Researcher: The target is a helix-turn-helix domain-containing protein from Succinivibrio.

Target sequence: MYECSKLADNSKSVCPIARTVELIGGKYKAVILWHLKNETLRYSQLHRKISCATDKMLAQQLRELENDGLITRKVYPVVPPKTEYSLTQEGNLIIPVLEAMREFEEKFSGNKK

Starting minibinder: SKFDNWSREALENYLDYLDDQMYPILTGEPPPGRPEPYSEAEQAQIYRERRQIRERLAELERQ

Structure prediction before any mutation:
């Protein structure tokens, strides 16, 4: 049982649910992780899949995901060099959670989908 | 401009490459293949070329 409200004021980060929300709660972070499921994509390819995001927001959220250890950036040794993003081993752990979120949304919105 | 004689495919491929440079530009990290970040002049050139290619692609779409 998770008791997020009973901890000291600076300890809300000890709640696993709260920590998970903080980890993926950026505007596009969950969507980025979802598009990297079983894929390796360049920045331009990600932006086309999330076309409503500005370059500034997308770059910022990719950097945050990398800093948090959920994605990795790999330099591909071709000419010209290219950079690709993929899920880390830790990042892959979130995929079943994202699948559950999709299933929840489908049930919550009813059978119209 | 230098893009006037480029095929649509070449324009699209180079635009993808320039779009990929937005990450190092906006984060301040060095681009792949070198140790220093883009200078202000290099950033300006990347923005300029992105604009020129998009304008040329839009012209081709109207034909």
């Amino acid at each position: 049982m998770y008791e997020c409200s009973k901890l000291a004021d600076n300890s809300k980060s000890v709640c696993p649910i709260a920590r998970t929300v903080e980890l993926i709660g950026g505007k596009y972070k969950a969507v980025i992780l979802w598009h990297l499921k079983n894929e390796t994509l360049r920045y331009s390819q990600l932006h086309r899949k999330i076309s409503c995001a500005t370059d500034k927001m997308l770059a910022q959220q990719l950097r945050e995901l990398e800093n948090d250890g959920l994605i990795t950036r790999k330099v591909y040794p071709v000419v010209p060099p290219k950079t690709e993003y993929s899920l880390t081993q830790e990042g892959n752990l979130i995929i079943p959670v994202l699948e559950a979120m999709r299933e929840f949304e489908e049930k919550f919105s009813g059978n119209k989908k | 401009s230098k893009f006037d004689n480029w095929s649509r495919e070449a324009l699209e491929n180079y635009l993808d490459y320039l779009d990929d440079q937005m990450y190092p530009i906006l984060t301040g990290e060095p681009p792949p293949g070198r140790p220093e970040p883009y200078s202000e002049a290099e950033q300006a050139q990347i923005y300029r070329e992105r604009r020129q290619i998009r304008e040329r692609l839009a012209e081709l779409e109207r034909q």

Modeller: All structures and binding effects here are computed, not measured.

Researcher: The first trial is D19P, in the binder's first helix, where D19 only grazes target Y43 and S44. Does it compromise binding?

Modeller: Yes, predicted binding suffers badly, so the starting design remains the running best. No reliable pose emerges. With so little contact to lose, the likely cause is proline disrupting the helix.

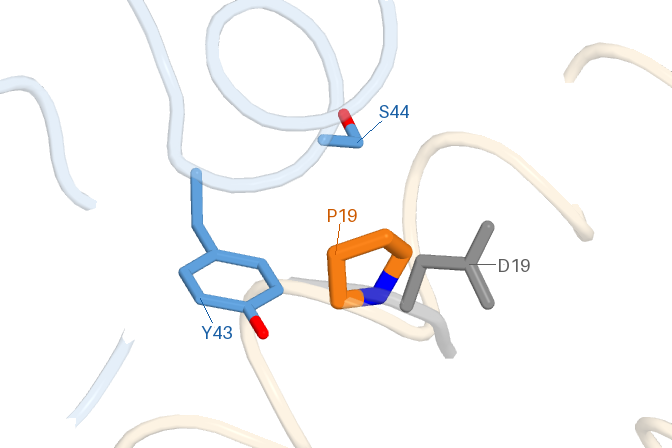
D19P overlaid on the earlier pose, with the old side chain gray, the new one orange, and target Y43 and S44 blue. Here and below, any dashes link polar atoms that lie close in one sampled model; the text follows the consensus of the predictions, so the two can differ.

Researcher: On the same helix, Y23 rests against target A59, L62, R63, R73 and Y85 and hydrogen-bonds to E66. Is Y23E bad news?

Modeller: Yes, predicted binding weakens, and Y23 stays. The variant cannot be placed with confidence. Glutamate probably cannot replace the ring's broad packing, and target E66 may repel it.

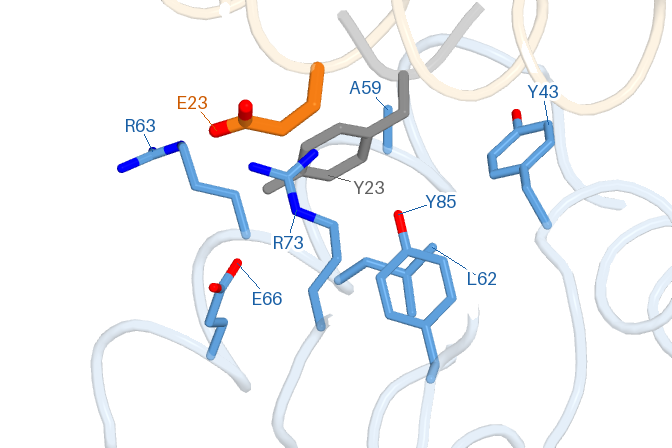
Y23E among target A59, L62, R63, E66, R73 and Y85.

Researcher: Binder loop residue E29 lies against target R63 and forms salt bridges with it and R73. Any penalty from E29D?

Modeller: None predicted, and no bonus either, so E29 stays. The shorter aspartate keeps only the R63 bridge, suggesting that the other contacts add little.

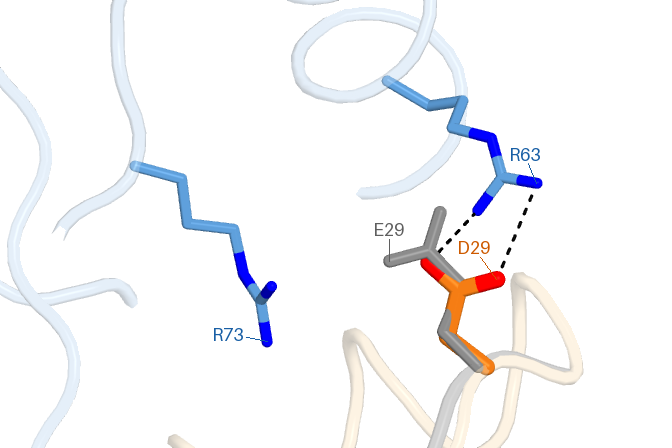
E29D beside target R63 and R73.

Researcher: T27, in the binder's first helix, touches target R63 and hydrogen-bonds to it through its own backbone. Is T27W likely to make the binder stickier?

Modeller: No, expected binding is about unchanged, and T27 stays. Tryptophan covers target A59, Q60 and R63 and hydrogen-bonds to the A59 backbone. Neighbouring contacts also shift, and losses such as binder Y23 against target L62 may offset the gains.

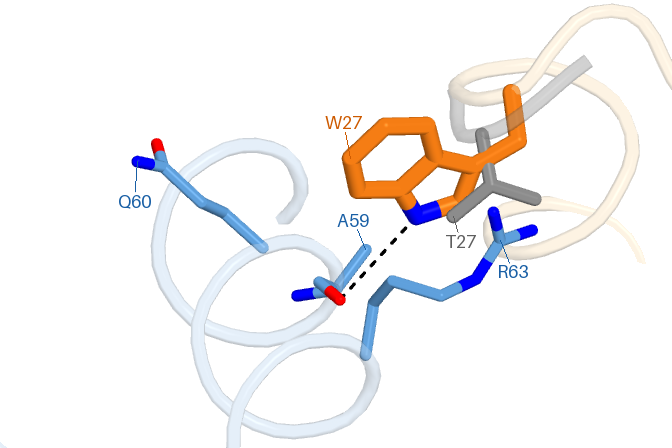
T27W with target A59, Q60 and R63.

Researcher: Binder loop residue S39 has no lasting target contact. Does S39T sacrifice binding strength?

Modeller: No, predicted strength is preserved, though without a gain S39 stays. Threonine makes no lasting contact either, which probably explains the indifference.

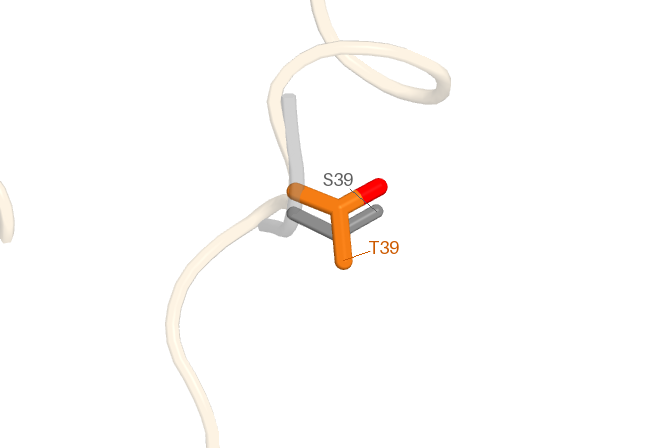
S39T, with no target residue near enough to show.

Researcher: N13, in the binder's first helix, also lacks a stable contact. Does N13E outperform the running best?

Modeller: It does in the predictions, and is carried forward. E13 finds no stable partner here. Binder D16 gains a hydrogen bond to target S44 while binder D20 loses one, and binder E29 lets go of target R63. These shifts don't clearly explain the gain.

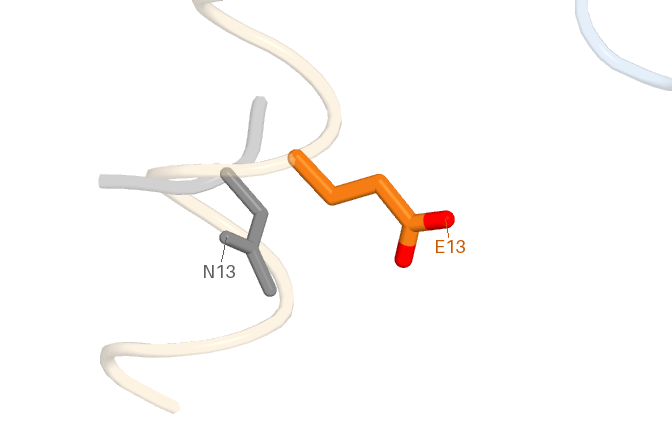
N13E, with no target residue close enough to draw.

Researcher: One turn along, binder D16 now hydrogen-bonds to target S44 and forms a salt bridge with R48. Does D16A compromise binding?

Modeller: No, it's a predicted improvement, and joins N13E. Alanine gives up both interactions and just brushes target R42 and S44. Its strong helix preference may outweigh polar contacts that must compete with water.

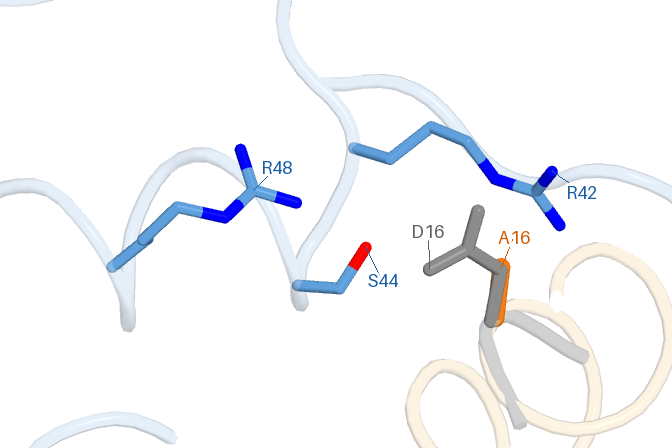
D16A near target R42, S44 and R48.

Researcher: L26, late in that binder helix, leans on target D55 and A59. Is L26H bad news?

Modeller: No, it's good news for predicted binding, and is kept. Histidine lies against target D55 and K56, and its backbone hydrogen-bonds to Q60, although binder D20 loses its packing against target T83. A polar ring plausibly suits this charged patch better than leucine.

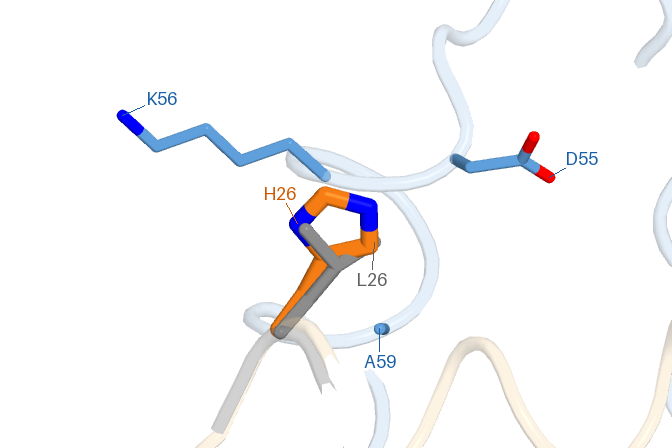
L26H with target D55, K56 and A59.

Researcher: Next door, binder T27 still touches target R63. Any penalty from T27E?

Modeller: Yes, a large predicted penalty, so T27 stays. Glutamate contacts target A59 and forms a salt bridge with R63, which also gains a hydrogen bond from binder Y23. However, binder H26 loses its bond to target Q60. That loss, or the cost of partly burying a charge, may outweigh the gains.

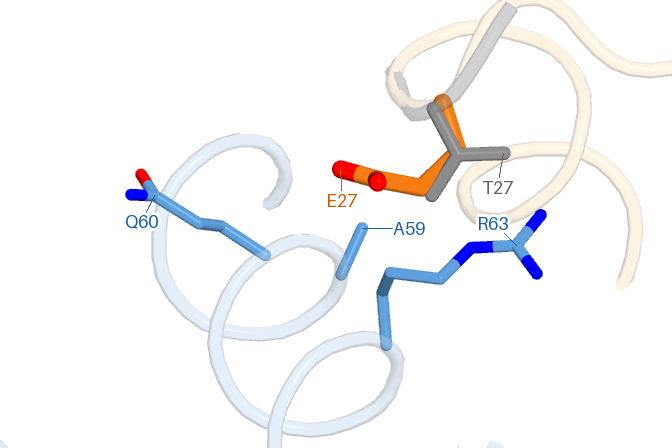
T27E beside target A59, Q60 and R63.

Researcher: Y47, in the binder's second helix, only skims target D55. Is Y47S likely to make the binder stickier?

Modeller: No, it's predicted to be far less sticky, and is dropped. Serine has no lasting target contact. So small a contact loss hardly explains the result; perhaps the tyrosine supports the binder's own fold.

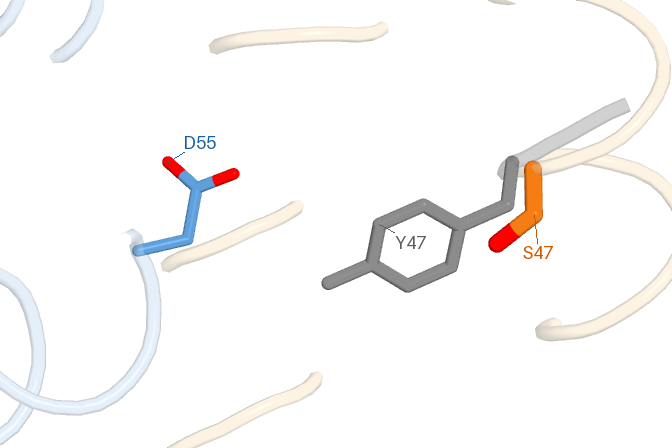
Y47S with target D55.

Researcher: Y17, in the binder's first helix, sits against target loop residues P80 and P81. Does Y17F sacrifice strength?

Modeller: No, modelled strength is about the same, and Y17 stays. Phenylalanine meets both prolines, suggesting that the hydroxyl is dispensable.

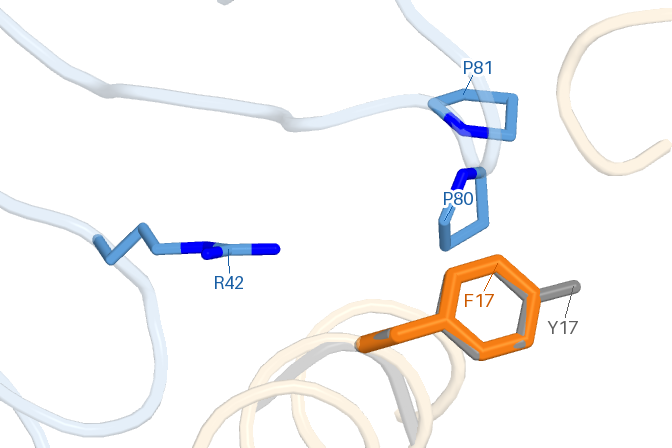
Y17F near target R42, P80 and P81.

Researcher: Binder H26 contacts target D55 and K56, with its backbone bonded to Q60. Does H26G outperform the running best?

Modeller: No, it's predicted to underperform by a wide margin, so H26 remains. Glycine keeps the backbone bond but loses the packing. The side chain therefore seems important, and glycine may also loosen the helix.

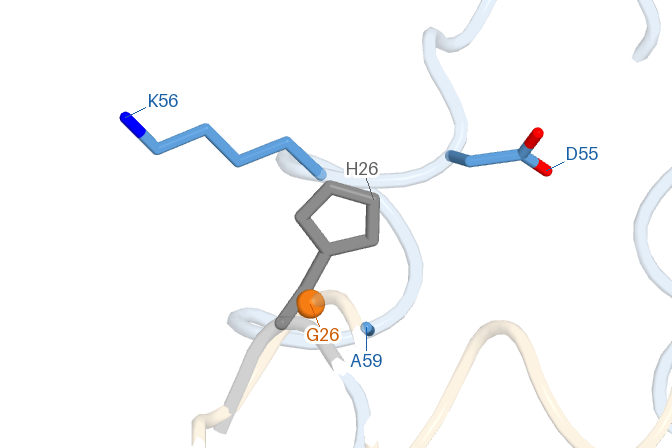
H26G beside target D55, K56 and A59.

Researcher: In the running best, binder A16 nestles against target R42. Does A16V compromise binding?

Modeller: Yes, severely in the predictions, and A16 stays. Valine still meets target R42, so the contacts don't explain it. Branched valine may crowd the site and, like aspartate, favors a helix less than alanine does.

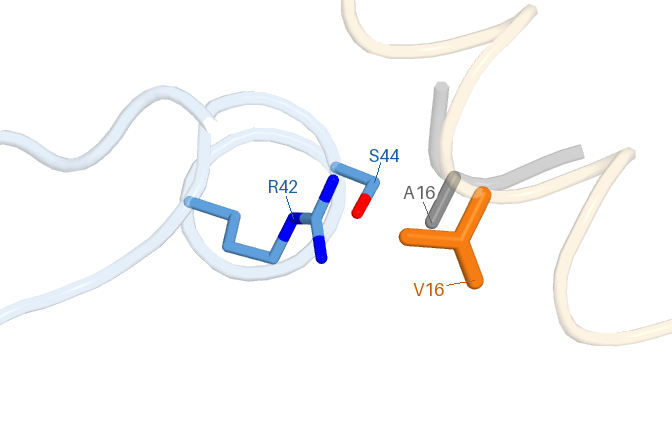
A16V with target R42 and S44.

Researcher: Back at binder Y17, against target P80 and P81, is Y17W bad news?

Modeller: Yes, computed binding is weaker, so Y17 remains. Tryptophan keeps only target P80. Its larger ring probably fits the proline pair less well than tyrosine or phenylalanine.

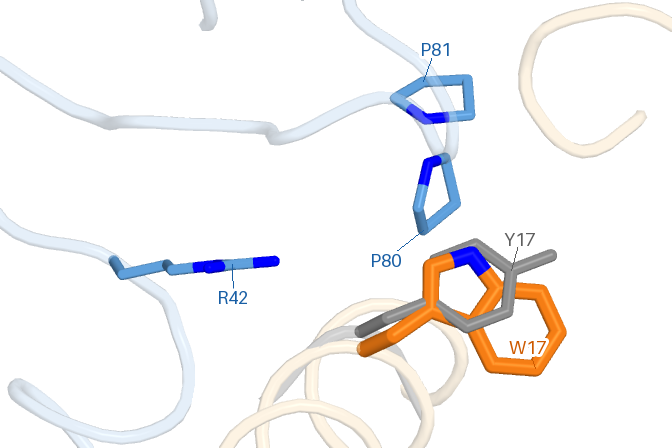
Y17W near target R42, P80 and P81.

Researcher: D20, in the binder's first helix, lies against target R42, forms a salt bridge with it and hydrogen-bonds to the T83 backbone. Any penalty from D20S?

Modeller: Yes, a heavy predicted penalty, and D20 stays. No dependable bound arrangement emerges. Serine is shorter and uncharged, so it probably cannot hold both partners.

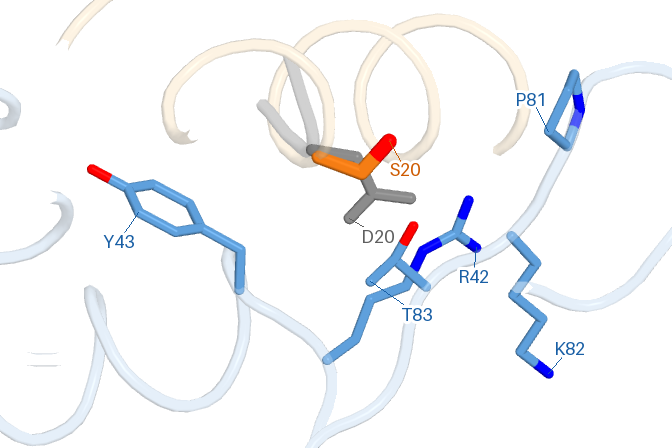
D20S overlaid on the earlier pose, with target R42, Y43, P81, K82 and T83.

Researcher: Binder loop residue P32 touches target V75 and P81. Is P32F likely to make the binder stickier?

Modeller: No, predicted binding is much the same, so P32 stays. Phenylalanine keeps both contacts and adds target P77, while binder D20 regains packing against target T83. Losing proline's rigidity may cancel the benefit.

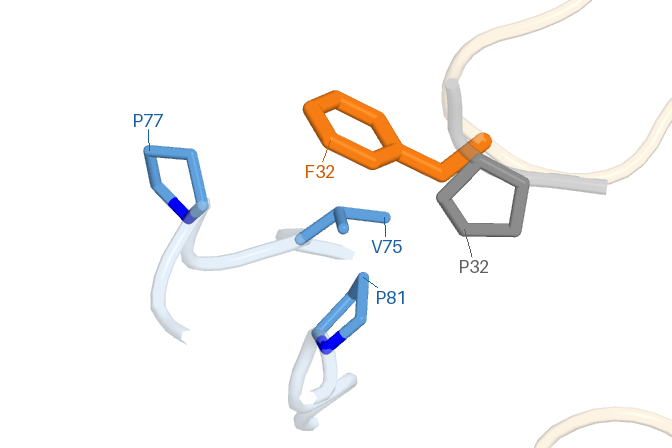
P32F with target V75, P77 and P81.

Researcher: Binder Y23 still contacts target L62, R63, R73 and Y85 and hydrogen-bonds to E66. Does Y23D sacrifice strength?

Modeller: Yes, a great deal of predicted strength, and Y23 is retained. The bound pose becomes uncertain. As with glutamate, the likely trouble is losing the ring and putting a negative charge near target E66.

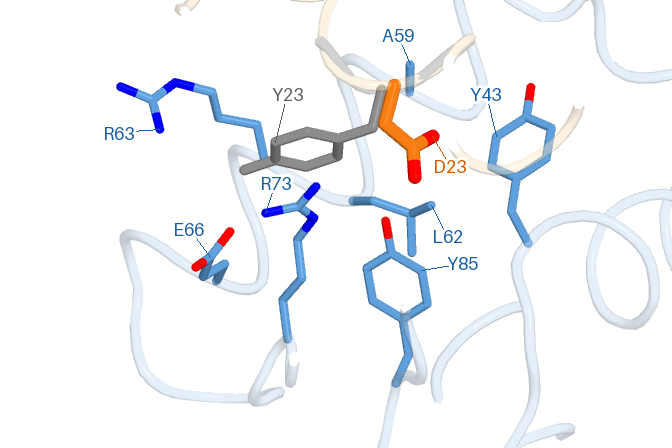
Y23D overlaid on the earlier pose, among target L62, R63, E66, R73 and Y85.

Researcher: Which design is best overall?

Modeller: N13E+D16A+L26H, with far better predicted binding than the start and a confidently modelled interface. Here binder E13 forms a salt bridge with target R42, absent when that edit first appears.

Final sequence: SKFDNWSREALEEYLAYLDDQMYPIHTGEPPPGRPEPYSEAEQAQIYRERRQIRERLAELERQ

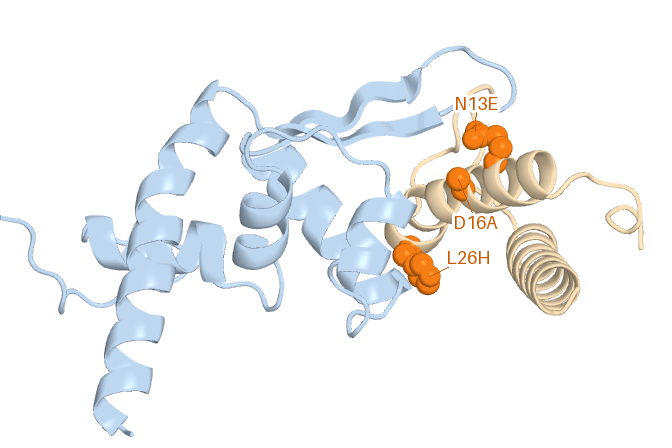
The whole final complex, with the target pale blue, the binder pale orange and the side chains changed by N13E+D16A+L26H as orange spheres.

Researcher: What does this target want from a binder?

Modeller: The predictions favor an interface carried by the binder's first helix. They favor aspartate at 20 for target R42 and T83, and tyrosine at 23 for the target surface around L62, R63, E66 and Y85. Around those, they prefer glutamate at 13, small alanine at 16, tyrosine or phenylalanine at 17 against the target's prolines, and histidine at 26 beside target D55 and K56. Binder M22 and R50 also contact target D55, but their importance is untested.

On the binder, the predictions disfavor proline at 19, acids at 23, glutamate at 27, valine at 16, tryptophan at 17, and trimming D20, H26 or even the peripheral Y47. The loop edits tried make little difference, and extra contacts alone, as with T27W or P32F, do not ensure better predicted binding.